# Antibody Fv variants against a bacterial PIN domain-containing protein

The target was a bacterial PIN domain-containing protein.

Target sequence: MPREKHRVILDTNILVSFLLSKDLSKVDQLLKDGKLALLFSQELLDEFLEVAQRPKFKKYFSTKDLQSLISKIRTKGEFVLVTSSFELCRDHKDNFLLALANDGRASHLITGDKDLLVLEKLNQTEILTISDYLAQK

Starting Fv, numbered sequentially along each chain: VH: QVQLVQSGAEVKKPGASVKVSCKASGYIPLIGHINWMRQAPGQGLEWMGWIIVMIDVSKYADKFQGRVTFTLDTSISTAYMELSRLRSDDTAVYYCARFILLARFLDYWGQGTLVTVSS VL: DVVMTQSPLSLPVTLGQPASISCRSSQSLSNPNQPTFLHWYLQKPGQSPQLLIYKVSDRFSGVPDRFSGSGSGTDFTLKISRVEAEDVGVYYCMQSLYEPITFGQGTKLEIK

The predicted pose of the binder on its target:
Amino acid sequence: MPREKHRVILDTNILVSFLLSKDLSKVDQLLKDGKLALLFSQELLDEFLEVAQRPKFKKYFSTKDLQSLISKIRTKGEFVLVTSSFELCRDHKDNFLLALANDGRASHLITGDKDLLVLEKLNQTEILTISDYLAQK
Amino acid sequence: QVQLVQSGAEVKKPGASVKVSCKASGYIPLIGHINWMRQAPGQGLEWMGWIIVMIDVSKYADKFQGRVTFTLDTSISTAYMELSRLRSDDTAVYYCARFILLARFLDYWGQGTLVTVSS
Amino acid sequence: DVVMTQSPLSLPVTLGQPASISCRSSQSLSNPNQPTFLHWYLQKPGQSPQLLIYKVSDRFSGVPDRFSGSGSGTDFTLKISRVEAEDVGVYYCMQSLYEPITFGQGTKLEIK
Repeated sequence: MPREKHRVILDTNILVSFLLSKDLSKVDQLLKDGKLALLFSQELLDEFLEVAQRPKFKKYFSTKDLQSLISKIRTKGEFVLVTSSFELCRDHKDNFLLALANDGRASHLITGDKDLLVLEKLNQTEILTISDYLAQK
Repeated sequence: QVQLVQSGAEVKKPGASVKVSCKASGYIPLIGHINWMRQAPGQGLEWMGWIIVMIDVSKYADKFQGRVTFTLDTSISTAYMELSRLRSDDTAVYYCARFILLARFLDYWGQGTLVTVSS
Repeated sequence: DVVMTQSPLSLPVTLGQPASISCRSSQSLSNPNQPTFLHWYLQKPGQSPQLLIYKVSDRFSGVPDRFSGSGSGTDFTLKISRVEAEDVGVYYCMQSLYEPITFGQGTKLEIK
């Protein structure tokens, strides 16, 4: 059990969904058993902050909600300094998730992005939807 | 809106130190690469270095190595720049700005802090 | 360090006329499989710098389409198709491919 800890990346849209639902307990539940490590990079955080500040989203959460999520990421997430470069996707912004997966030795990259999903796997990293990930349990 | 608010102007004597604060407010948390620049009167912009907030790691431009220190108080979303052994040619407006790593530009700038060093 | 050289340093322009600012880097900013990290900022009187153009030619959010950027390698240009009164200030190019990050010396645009 402990030696099979999942090393998971959640893409920007999934993080925004947690912020909008105001249900940060999912993040807490995923982390509290020690069976899951959430991986982050500065590139992922920069994209998340850019999306979250768009007018259509920022009216649905408070500054406190955003600060609470960032505090959990800082204290409970694993921050990865990314050095790899990947050119597997046509969209440059998606390639930073692949670089994070490689440098962080991710087991799972959870995304709804079809350009990433079509790859299915990068080395040891399974690329799948949140629904497919939860169905494996 | 502006999300980096800096401390007010300071007047210092040569040999003293100054500590400039840079507070993230509004919807922008303090979690990026925060860069520090300065602009002497009538001059261009000069990069002083950066700090990676998430891991509290700093890098200083060679010119300032040994005189400048970047620190953080994340509980109040504030970054600090301290410059020691001030000289008259340190008179400048000091800026903090957030660096966006993918596109490698500075998007949010503080309003600037004038530091005057005079005998 | 990469030296960024702007020309002209002073640019008086008649309102409504075009303006062009040149920026030259001391080494090529071309890098395989990466964008060219050359950016343009405007510092209006009494204000901090604001981003206009990033990655040579991409306009930042809210920047009017009268601003355009072009160039490659060591030679870059910012153009304003019709200068307005609000365009007054000092324009800086910046490269961020190499550390240290370096700025041009600035071009002061004034209405004559």

All structures were predicted, and each effect reflects a computed interface score rather than a measurement.

## Variant 1: heavy-chain L101K

L101K, in CDR-H3, gave a better predicted binder than the starting Fv. Heavy-chain Leu101 had rested against target Gln42 and Glu43 and made a backbone hydrogen bond to Asp46. Lysine kept these contacts and added a salt bridge to Glu43, while heavy-chain Leu102 gained its own backbone bond to target Asp46. A long, flexible side chain probably suited this acidic helix, perhaps helped by its charge. This variant became the baseline.

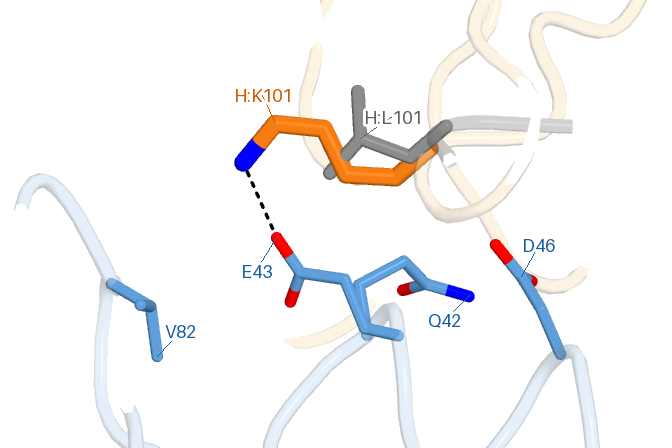
Heavy-chain L101K, with the old side chain in gray, the new one in orange, and target Gln42, Glu43, Asp46 and Val82 in blue. Only one of the repeated predictions is pictured each time, with dashes for its possible hydrogen bonds; only those that persist from model to model count as bonds in the text.

## Variant 2: heavy-chain K101H

K101H underperformed the baseline in silico. Histidine hydrogen-bonded to target Glu43 but lost the salt bridge and the packing against Gln42 and Glu43. The backbone bond from heavy-chain Leu102 to target Asp46 also disappeared. The shorter, stiffer side chain apparently fitted the helix less well, and lysine was retained.

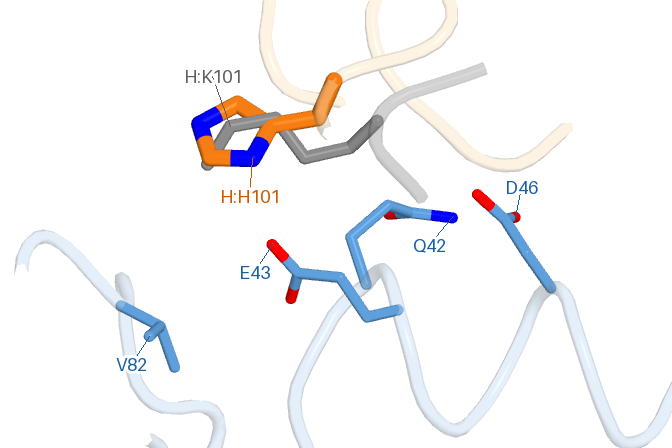
Heavy-chain K101H beside target Gln42, Glu43, Asp46 and Val82.

## Variant 3: heavy-chain I52V and K101D

Combining I52V in CDR-H2 with K101D was far inferior by the score. The Fv shifted on the target, and heavy-chain Asp101 paired with target Arg74 and made a backbone hydrogen bond to Gln42. Heavy-chain Val52 lost the contact that isoleucine had made with target Phe79. Repulsion between the new carboxylate and target Glu43 and Asp46 was a plausible cause, although neither change was tested alone. Both were discarded.

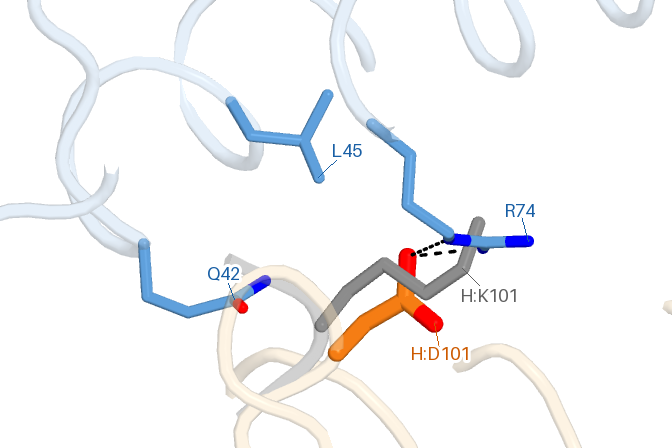
Heavy-chain K101D near target Gln42, Leu45 and Arg74, with the old binder superimposed on the new pose.

## Variant 4: heavy-chain K101N and L102Y

K101N with L102Y produced a poorer predicted binder. Asparagine preserved lysine's packing and backbone bond, but not its salt bridge. Heavy-chain Leu102 had touched target Glu43, Glu47 and Phe96 and made a backbone bond to Asp46, whereas tyrosine kept only the Glu43 contact. Either the shorter residue at 101 or the bulkier one at 102 could have been responsible. The baseline stood.

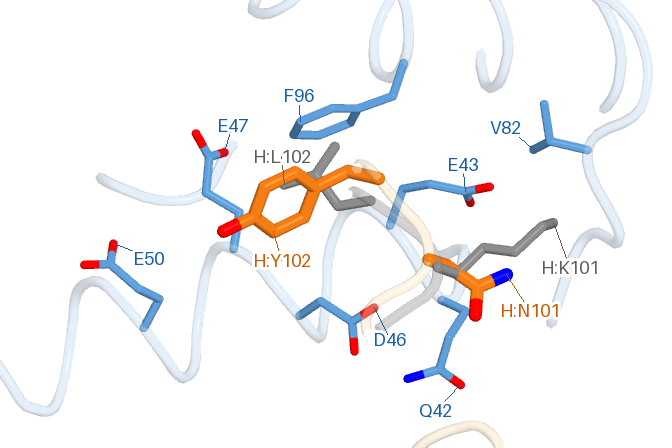
Heavy-chain K101N and L102Y among target Gln42, Glu43, Asp46, Glu47 and Phe96.

## Variant 5: heavy-chain L30R

L30R, in CDR-H1, underperformed by a wide margin in silico. Heavy-chain Leu30 had only grazed target Arg74, yet with arginine the Fv could not be placed reliably, leaving no new contacts to interpret. A positive charge near Arg74, or within a largely nonpolar loop, may have been disruptive. Leucine stayed.

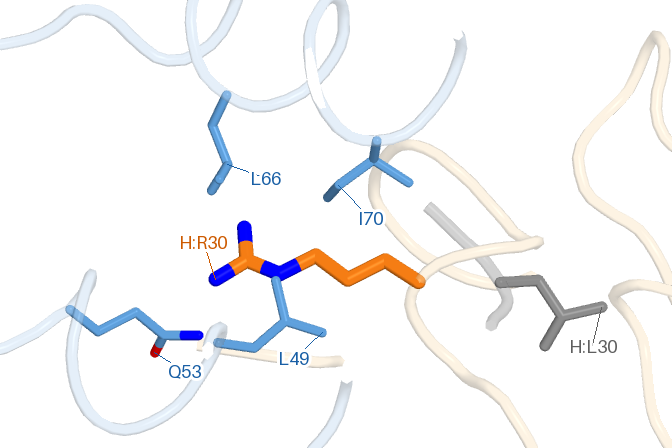
Heavy-chain L30R overlaid on the earlier pose, with target Leu49, Gln53, Leu66 and Ile70.

## Variant 6: heavy-chain H33N

H33N left the score essentially unchanged. Heavy-chain His33 had leaned on target Gln42, which asparagine scarcely reached. Some contacts elsewhere also lapsed, including that of heavy-chain Ile100 with target Asp46. The histidine ring therefore seemed dispensable, but the change offered no advantage and was not kept.

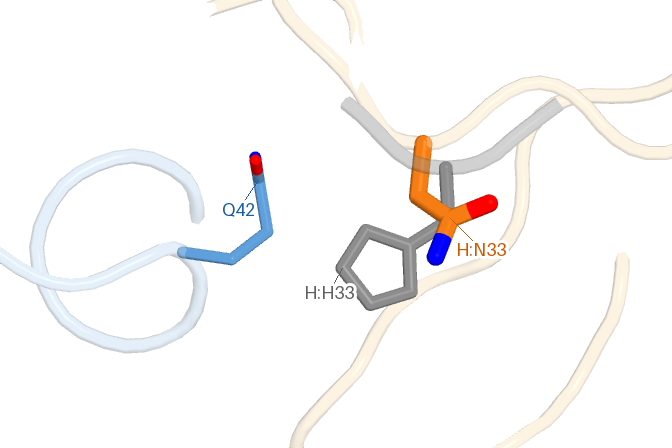
Heavy-chain H33N next to target Gln42.

## Variant 7: heavy-chain G32H and H33S

Together, G32H and H33S were superior to the baseline by the score. Heavy-chain Gly32 had only brushed target Gln42, whereas histidine settled against target Leu49. Serine at heavy-chain position 33 gave up most of the Gln42 contact, as asparagine had. Covering more of the nonpolar leucine may have supplied the gain, with serine perhaps making room, but their contributions were not separated. Both entered the baseline.

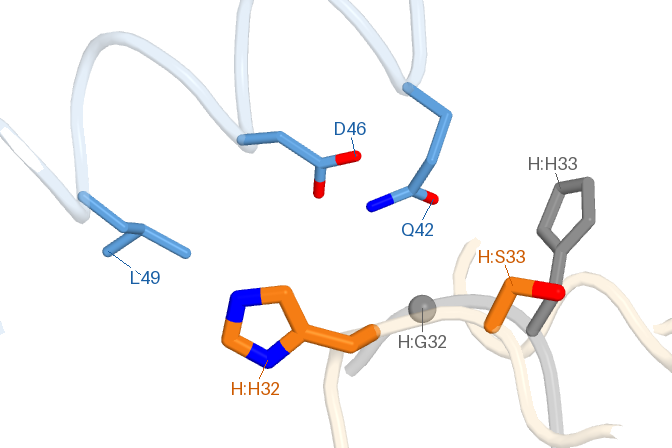
Heavy-chain G32H and H33S with target Gln42, Asp46 and Leu49.

## Variant 8: heavy-chain Y27F and A103H

The variant carrying Y27F in CDR-H1 and A103H in CDR-H3 outperformed the baseline in silico. Heavy-chain Tyr27 had contacted target Gln53, Thr63 and Leu66; phenylalanine kept the latter two and reached Lys58 and Phe61. Heavy-chain Ala103 had made no consistent contact, while histidine hydrogen-bonded to target Glu50.

Elsewhere, heavy-chain Ile28 picked up target Gln53, heavy-chain Ile31 formed a backbone bond to target Gln42, and heavy-chain Met54 met target Phe40. A better-seated nonpolar ring, a polar partner for the glutamate, or both could explain the result. Both changes were carried forward.

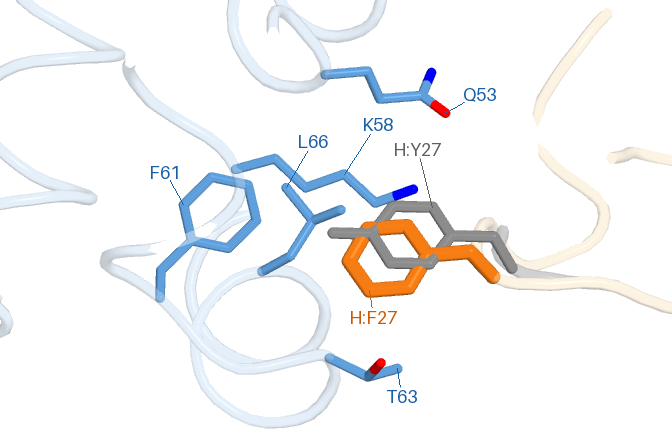
Heavy-chain Y27F among target Gln53, Lys58, Phe61, Thr63 and Leu66.

## Variant 9: heavy-chain I31V and K101M

I31V with K101M was a comparable predicted binder. Heavy-chain Val31 retained the backbone bond to target Gln42 but touched Leu45 instead of Leu49 and Ile70. Methionine reproduced lysine's contacts except for the salt bridge. Unless valine masked a loss, this suggested that a long, unbranched shape mattered more than positive charge at heavy-chain position 101. Neither change was adopted.

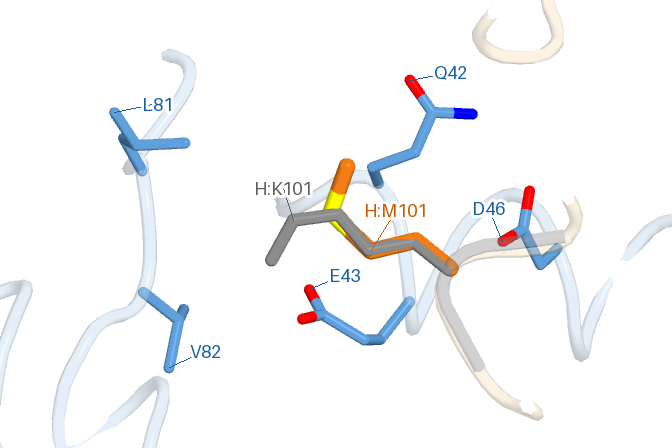
Heavy-chain K101M near target Gln42, Glu43, Asp46, Leu81 and Val82.

## Variant 10: heavy-chain H32M and light-chain N31A

Heavy-chain H32M plus light-chain N31A scored about level with the baseline. Methionine lost histidine's contact with target Leu49 and only skimmed Gln42. Heavy-chain Phe27 took up target Leu49 while leaving Lys58, Phe61 and Thr63, so rearrangement of the loop may have compensated. Light-chain Asn31 had been marginally in touch with target Glu87, leaving alanine little to lose. The baseline was retained.

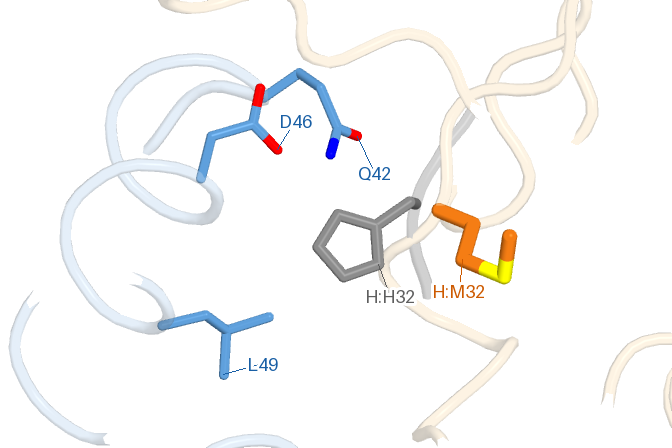
Heavy-chain H32M with target Gln42, Asp46 and Leu49.

## Variant 11: heavy-chain I28V

I28V made no appreciable difference in silico. Heavy-chain Ile28 had spanned target Leu49, Gln53 and Leu66, while the smaller valine reached only Leu49. The other contacts apparently contributed little, though isoleucine remained in the baseline.

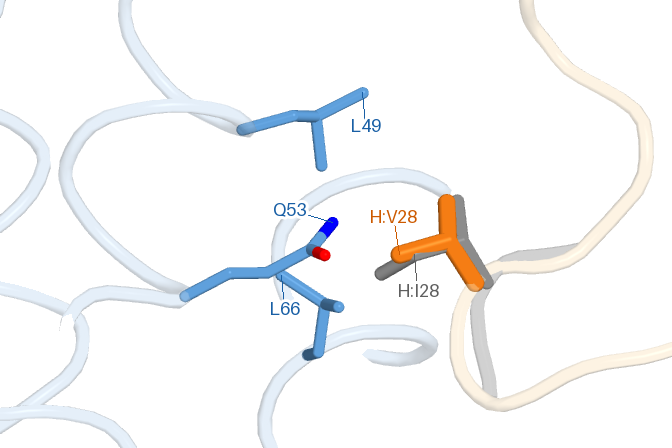
Heavy-chain I28V beside target Leu49, Gln53 and Leu66.

## Variant 12: heavy-chain I52L

By the score, I52L was roughly equivalent to the baseline. Leucine lay against target Phe79 as isoleucine had, although target Gln53 lost its contact with heavy-chain Ile28, and target Gln42 its backbone bond with heavy-chain Ile31. Either isomer seemed able to cover the aromatic ring. The change was set aside.

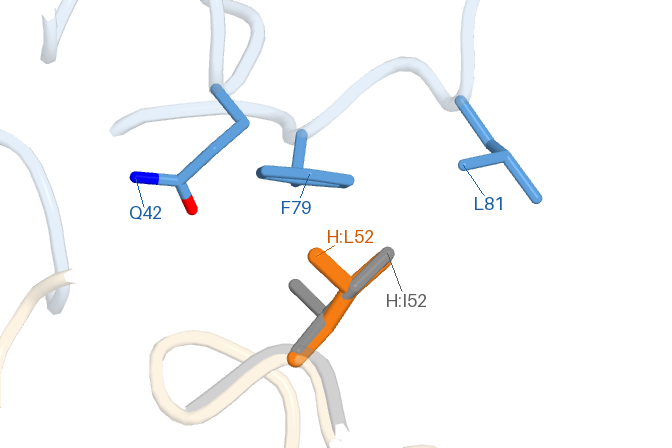
Heavy-chain I52L with target Gln42, Phe79 and Leu81.

## Variant 13: heavy-chain F27Q

F27Q yielded a similar predicted binder. The ring's packing against target Lys58, Phe61, Thr63 and Leu66 gave way to a hydrogen bond with Thr63 and a backbone bond with Gln67. Polar bonding may have offset the lost nonpolar contact, implying that this site did not require an aromatic residue. Phenylalanine was kept.

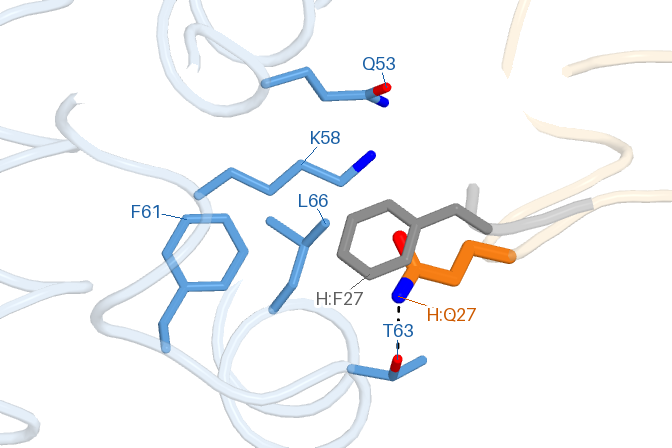
Heavy-chain F27Q among target Gln53, Lys58, Phe61, Thr63 and Leu66.

## Variant 14: heavy-chain I31P and I100Y

I31P paired with I100Y was inferior by the score. Proline, which lacks a backbone amide hydrogen, still touched target Ile70 but lost Leu49 and the backbone bond to Gln42. Heavy-chain Tyr100 kept isoleucine's contact with target Asp46, hydrogen-bonded to its backbone and reached Glu50. Meanwhile, heavy-chain His103 lost its bond to that glutamate. Proline may have distorted CDR-H1, or tyrosine may have crowded CDR-H3. Neither was retained.

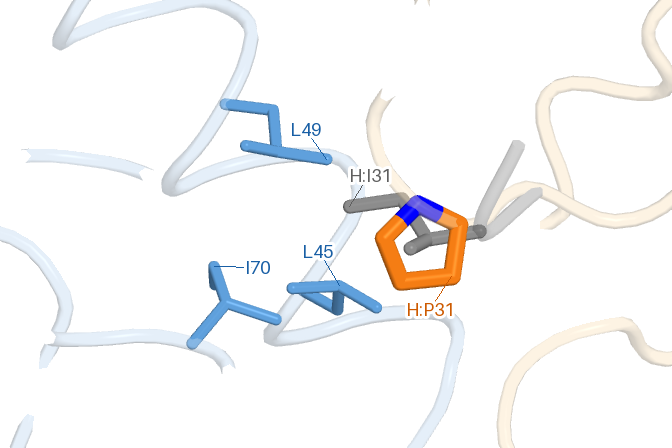
Heavy-chain I31P near target Leu45, Leu49 and Ile70.

## The final design and what the target favors

Variant 8 was the best overall and a far better predicted binder than the starting Fv. It carried heavy-chain Y27F, G32H, H33S, L101K and A103H.

Final sequence: VH: QVQLVQSGAEVKKPGASVKVSCKASGFIPLIHSINWMRQAPGQGLEWMGWIIVMIDVSKYADKFQGRVTFTLDTSISTAYMELSRLRSDDTAVYYCARFIKLHRFLDYWGQGTLVTVSS VL: DVVMTQSPLSLPVTLGQPASISCRSSQSLSNPNQPTFLHWYLQKPGQSPQLLIYKVSDRFSGVPDRFSGSGSGTDFTLKISRVEAEDVGVYYCMQSLYEPITFGQGTKLEIK

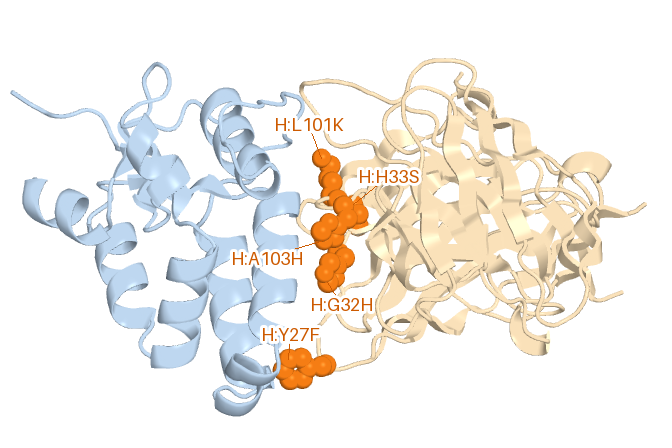
The final complex, with the target in pale blue, the Fv in pale orange and side chains that differ from the start as orange spheres.

The heavy chain carried the modelled interface, with light-chain Asn33 and Gln34 adding only contact with target Ser85. Against the acidic helix bearing target Glu43, Asp46, Glu47 and Glu50, the predictions favored a long, flexible residue at heavy-chain position 101: lysine, or possibly methionine. Heavy-chain Ile100 and Leu102 supplied aliphatic packing beside it, and His103 a hydrogen bond.

On the nonpolar surfaces, the favored arrangement set heavy-chain Ile28, Ile31 and His32 around target Leu49, and heavy-chain Ile52, Met54 and Ile55 around target Phe79. Conservative aliphatic changes were tolerated at heavy-chain positions 28 and 31, as was leucine at 52. Position 27 accepted phenylalanine or glutamine, and 33 a small polar residue.

The predictions argued against heavy-chain Arg30 and His101. They also disfavored heavy-chain Asp101, Asn101, Val52, Tyr102, Pro31 and Tyr100, though less certainly, because each appeared only alongside another change.